# Side-chain replacements in a minibinder for a MarR family regulator

The target was the MarR family EPS-associated transcriptional regulator from Castellaniella sp.

Target sequence: RVLVPGHVMYHPVHPMNINWRLLTVSQHGGSVPNMIDTTYEESHLKVLRLLESDPSLSQRDLSKALGISLGKTNYCVRALLDKGLIKMQDFRNSENKLGYAYLLTPAGLATKAEMTRNFLKIKMREYEALKWEIEILRQEAEES

Starting minibinder, 63 residues: MTPLEKLKKYAKLLEETGKEEYLEKGILAFLDVQGQDIDKEADEAEKIIKKMFKTLREYKEAQ

Modelled complex:
């Protein structure tokens, strides 16, 4: 369910699954072709994670935390807003200062969970490949 | 039209109509202002977007 009662401020402008990413076959002996464009999705996941923990982060705060440009940060935040995964809402402390926050919508929380699981799978495959490489190198160093 | 000019336009339209779509459009313009990394404009945009949220809340409370 979304933050707005029964309805979402959501118009999907750009679908997340671009089939061409699945067609760029792995260049290593891996069988995971969908890893090519992980940096883009990883940034979106990282923004969702940061905003879930602190909805009051500014775009500059996000830029610094992610180590990416303000322009890339702006693009990520805008994409998440356009997809209805976050919403911008006023935040009022009792004394007077009106701020704003980026809150995850129910769709945003669900998407974050899905992306987390998918990225864990990708990262575990990368870890296993690295472990294997290290073991091969270790054995080679021992035999010479 | 600069992103700040767009934000000001939508703030005026929201004030005149009370239509939530102008807050939504204003949010997008606000994001574009913040993406320019020009401190003076970003500060002004923050004041405007905060006022837009207040304006919409006032319209909804009047219902």
């Amino acid at each position: 369910r979304v933050l707005v009662p029964g309805h979402v401020m959501y118009h999907p402008v750009h679908p997340m699954n671009i089939n061409w990413r699945l067609l760029t076959v792995s260049q290593h002996g891996g069988s995971v072709p969908n890893m090519i464009d992980t940096t883009y999705e990883e940034s979106h996941l990282k923004v969702l994670r940061l905003l879930e923990s602190d909805p009051s982060l500014s775009q500059r705060d996000l830029s610094k935390a992610l180590g990416i440009s303000l322009g890339k940060t702006n693009y990520c935040v805008r994409a998440l807003l356009d997809k209805g995964l976050i919403k911008m809402q006023d935040f009022r402390n009792s004394e007077n200062k009106l701020g704003y926050a980026y809150l995850l919508t129910p769709a945003g929380l669900a998407t974050k969970a899905e992306m987390t699981r998918n990225f864990l799978k990708i990262k575990m495959r990368e870890y296993e490949a690295l472990k294997w490489e290290i073991e091969i190198l270790r054995q080679e160093a021992e035999e010479s | 039209m600069t992103p700040l000019e767009k934000l000001k336009k939508y703030a005026k339209l929201l004030e005149e109509t009370g239509k939530e779509e102008y807050l939504e459009k204003g949010i997008l313009a606000f994001l574009d202002v913040q993406g320019q990394d020009i401190d003076k404009e970003a500060d002004e945009a923050e004041k405007i977007i905060k006022k837009m949220f207040k304006t919409l809340r006032e319209y909804k409370e009047a219902q």

Every structure here was computed, and every statement about binding rests on a predicted score for the interface rather than on measurement.

## F30→V

The first candidate changed binder F30, in helix 2, which lay against the target's M88 and Y100. Predicted affinity was lower than for the starting design, which remained the baseline. No reliable bound arrangement emerged, perhaps because valine was too short to cover the surface that the ring had covered.

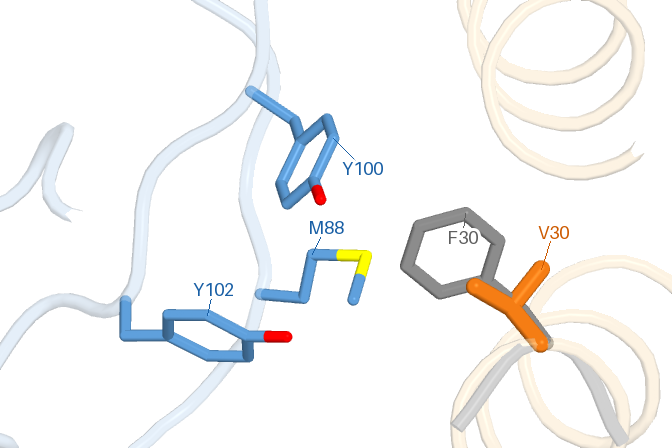
F30→V is shown near target M88, Y100 and Y102, with the old side chain gray, the new one orange and target residues blue. These views use one predicted model apiece and draw its polar contacts as dashes; the text follows the consensus of the predictions, so the two can differ.

## E20→D, E24→L and E46→I

Binder E20 and E24, in helix 2, made no lasting contact with the target, whereas E46, in helix 3, touched and hydrogen-bonded to target Y100. Together the replacements had a negative predicted effect, and the binder's placement became uncertain. Isoleucine could not supply that hydrogen bond, although the other changes may also have mattered.

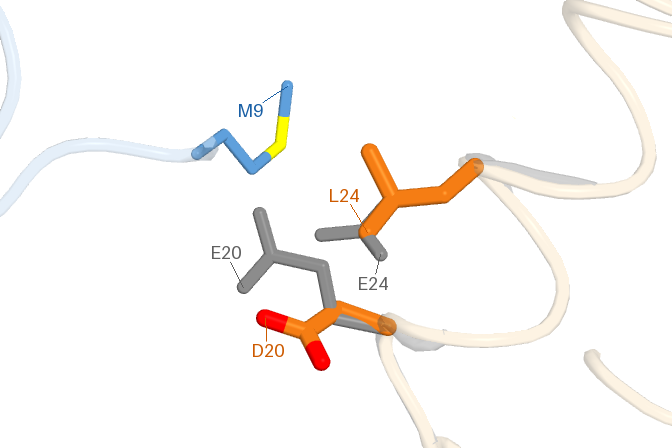
E24→L and E20→D are overlaid on the baseline pose near target M9.

## L31→T, D39→W and F53→N

Binder L31, in helix 2, nestled among target V77, R78, L81 and Y102, its backbone hydrogen-bonded to N74. In helix 3, D39 formed a salt bridge with target R60, and F53 rested on target M88, Q89 and D90. This candidate was inferior by the score and could not be positioned with confidence. It gave up both a charge and nonpolar packing, so the cause could not be singled out.

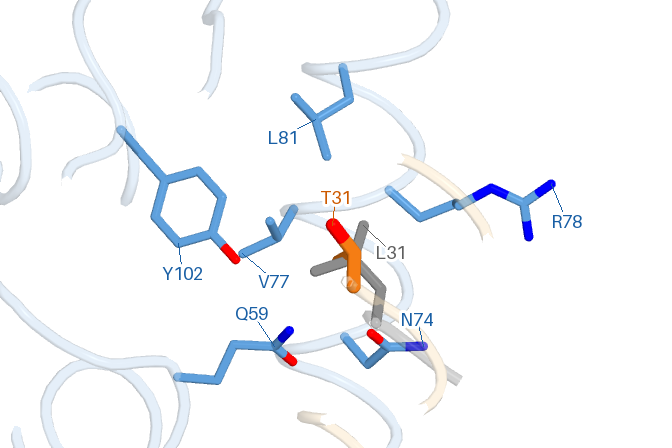
L31→T is shown with target Q59, N74, V77, R78, L81 and Y102.

## F53→V

Here the binder's ring over target M88, Q89 and D90 was replaced on its own. Valine was predicted to weaken binding and left the complex poorly defined. Nonpolar character alone seemed insufficient without phenylalanine's breadth and reach.

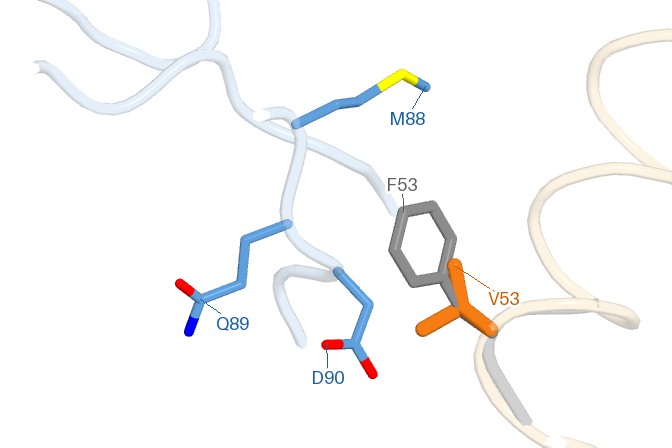
F53→V is superimposed on the baseline pose beside target M88, Q89 and D90.

## L31→K

Lysine took the place of the binder leucine that sat among target V77, R78, L81 and Y102. Predicted affinity fell, with no dependable docking position. A positive charge was probably ill suited to a largely nonpolar site bordered by arginine.

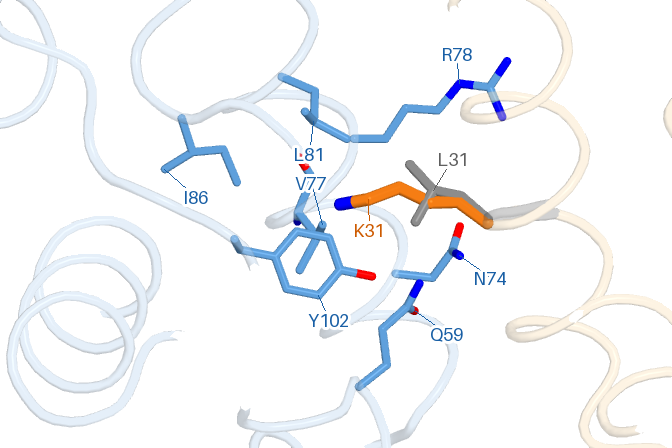
L31→K is overlaid on the baseline pose among target residues including V77, R78, L81 and Y102.

## D39→E and E46→F

These replacements lengthened the binder's partner for target R60 and put a ring in place of its hydrogen-bonding partner for target Y100. The predicted effect was negative, and the binding mode was unresolved. Phenylalanine's inability to make that bond was one plausible cause, and altered salt-bridge geometry another.

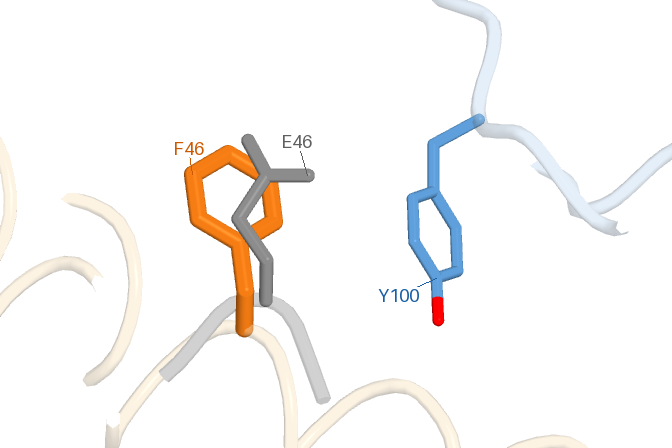
E46→F is shown beside target Y100.

## D39→E, I49→V and F53→E

All these binder positions lay in helix 3: D39 paired with target R60, I49 touched target M88, and F53 spanned target M88 to D90. By the score the candidate was inferior, and its orientation was in doubt. Exchanging a ring for an acid near target D90 may have been costly, but that change was not isolated.

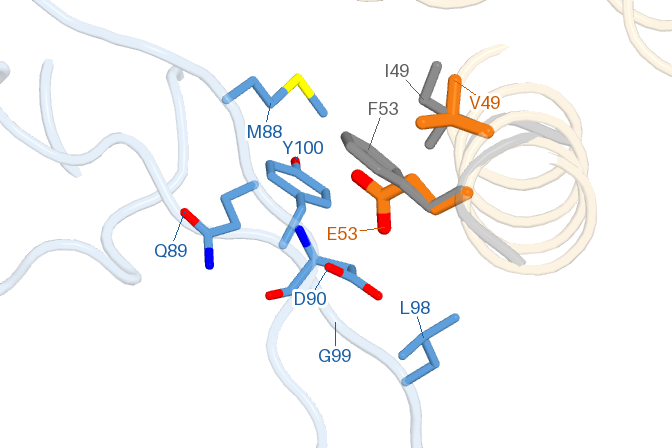
F53→E and I49→V are laid onto the baseline pose near target M88, Q89, D90 and Y100.

## F30→I

Isoleucine offered more bulk than valine at the binder position facing target M88 and Y100. It was predicted to weaken binding, and no convincing complex resulted. Both residues branch close to the backbone and lack a flat ring, which suggested that shape mattered here.

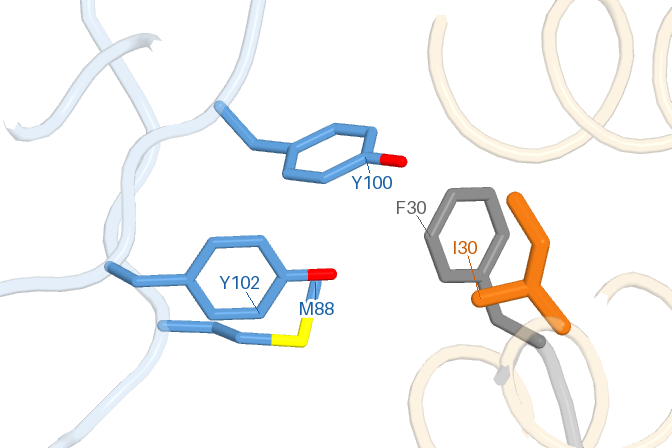
F30→I is shown with target M88, Y100 and Y102.

## I49→L

Binder I49, which leaned on target M88, was exchanged for its isomer. Predicted affinity was essentially unchanged, and the starting design stayed as the baseline. Leucine also touched M88, so this contact apparently tolerated either branching pattern.

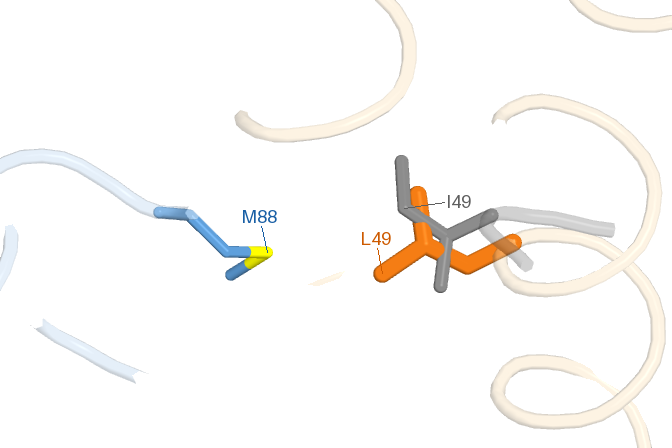
I49→L is shown against target M88.

## D32→R, G35→A and E46→D

In binder helix 2, D32 formed a salt bridge with target R78, and G35 grazed target L70 and N74. Binder E46 hydrogen-bonded to target Y100. The combined predicted effect was positive, and this candidate became the baseline.

Binder R32 found no regular partner, A35 brushed target G71 and N74, and D46 kept the bond to Y100. The binder shifted: its Q34 met target Q59 and N74, and its D37 hydrogen-bonded to the backbone of target L70. Binder L28 lost its backbone bond to R78, and F30 left Y100. Alanine may have steadied the helix, or the shorter acid allowed a better fit, but no replacement could be credited individually.

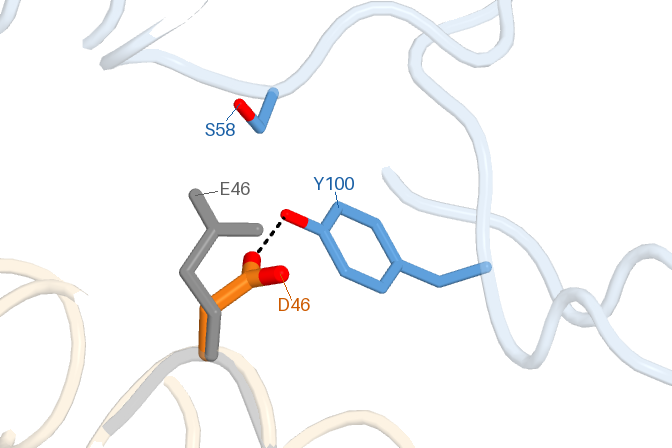
E46→D is shown near target S58 and Y100, with the old binder laid onto the new pose.

## Q34→M, D39→S and D46→E

In the new baseline, binder Q34 lay against target Q59 and N74, D39 against target R60, and D46 bonded to target Y100. Predicted affinity was much lower for this candidate, whose placement was unreliable. Lost polarity, lost charge and the longer acid could each have contributed.

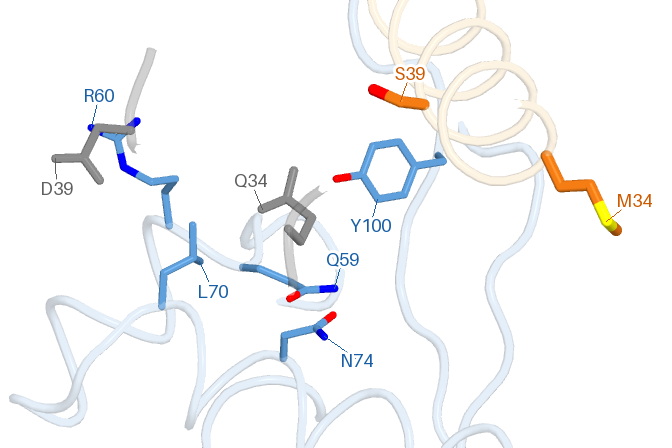
Q34→M and D39→S are overlaid on the baseline pose near target Q59, R60, L70 and N74.

## D37→E

Binder D37, in the loop between helices 2 and 3, touched target L70 and G71 and hydrogen-bonded to the L70 backbone. Glutamate had a strongly negative predicted effect, leaving no well-supported arrangement. Since the charge was unchanged, the extra methylene probably spoiled a close fit against the target's main chain.

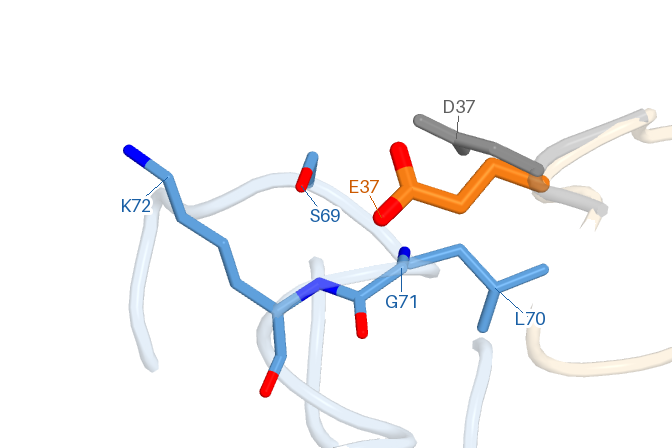
D37→E is superimposed on the baseline pose beside target S69, L70, G71 and K72.

## F53→H

Binder F53 now contacted target G99 and Y100 as well as M88, Q89 and D90. Histidine was predicted to weaken binding greatly, and the model settled on no trustworthy position. Taken with valine, this smaller, more polar ring suggested a need for both size and nonpolar surface.

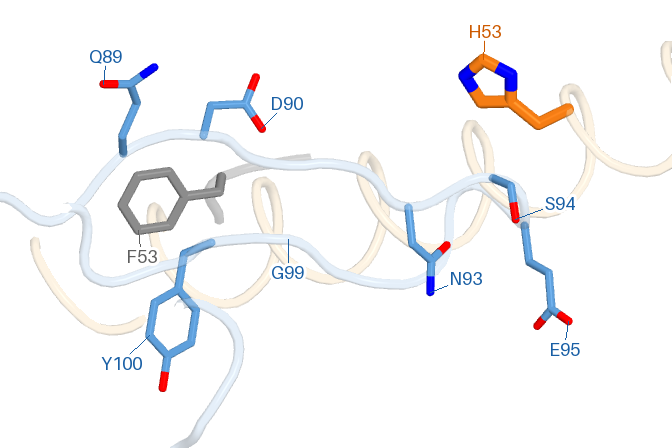
F53→H is laid onto the baseline pose near target residues including Q89, D90, G99 and Y100.

## I27→L and Q34→S

In binder helix 2, I27 only skimmed target M88, while Q34 rested on target Q59 and N74. The candidate was far inferior by the score, with an ill-defined interface. Serine may have been too short to reach glutamine's partners, though an effect of leucine could not be excluded.

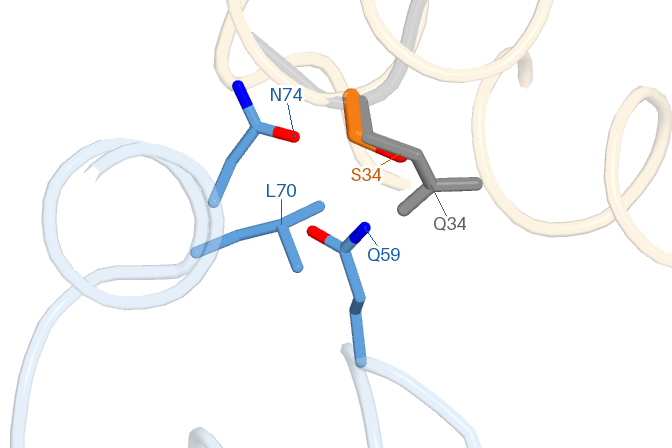
Q34→S is overlaid on the baseline pose with target Q59, L70 and N74.

## L28→F and R32→D

Neither binder L28 nor R32, both in helix 2, had a persistent target contact in the baseline. Predicted affinity was higher with these replacements, and both were carried forward.

Binder F28 lay on target R78, L81 and D82, with a backbone hydrogen bond to R78, and D32 restored the original salt bridge. As the binder moved again, its F30 regained target Y100 and its L31 touched and bonded to target Q59, while the Q34 contacts and the D37 bond to target L70 disappeared. An acid plausibly suited R78 better than another arginine did, but the ring's share was unknown.

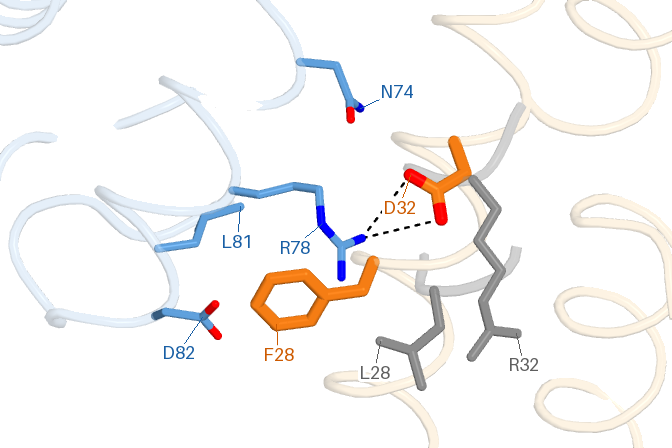
L28→F and R32→D are shown with target N74, R78, L81 and D82.

## F28→Q

Glutamine replaced the binder ring lying on target R78, L81 and D82. The predicted effect was positive, and the candidate became the baseline.

Q28 made only a glancing contact with R78. Binder Q34 returned to target Q59 and N74, and D37 recovered its bond to target L70, while F30 released target Y100 and L31 released target Q59. The contacts at position 28 did not explain the gain; a flexible polar residue may have let the rest of the binder seat better.

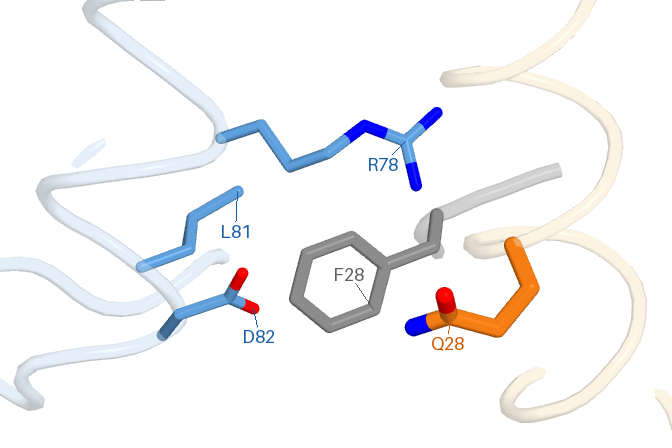
F28→Q is shown beside target R78, L81 and D82.

## The resulting design and the target's preferences

This last candidate was the best overall, with a confidently modelled interface and much higher predicted affinity than the starting design. Its net replacements were L28→Q, G35→A and E46→D.

Final sequence: MTPLEKLKKYAKLLEETGKEEYLEKGIQAFLDVQAQDIDKEADEADKIIKKMFKTLREYKEAQ

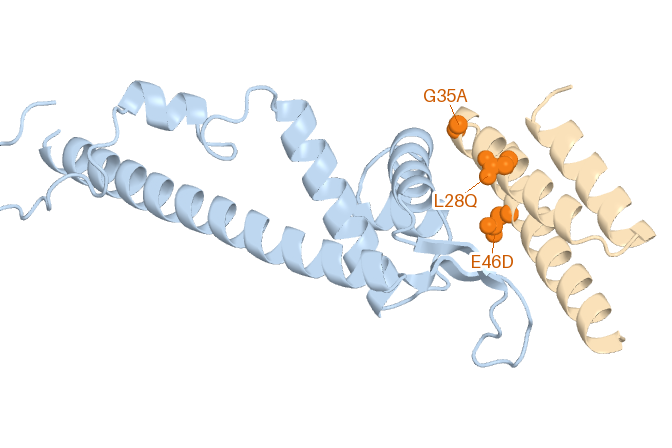
The final complex is shown with the target pale blue, the binder pale orange and side chains that differ from the start as orange spheres.

The predictions favored a nonpolar center: binder F30 on target M88, F53 across target M88 to D90 and Y100, and L31 against target R78 and L81. Binder position 49 accepted isoleucine or leucine in the starting design.

Around that center, the favored design matched charges, with binder D32 facing target R78, D39 and D43 facing target R60, and R57 facing target D90. Short acids supplied hydrogen bonds, from binder D37 to the target L70 backbone and from D46 to target Y100. Binder Q34 lay on target Q59 and N74. The evidence for Q34, A35, D32, D39 and D46 came only from combined replacements, and D43 and R57 were never varied.

The clearest changes to avoid, according to the predictions, were valine or isoleucine at binder position 30, lysine at 31, glutamate at 37, and valine or histidine at 53. At position 28, glutamine was favored over phenylalanine even though it touched less of the target.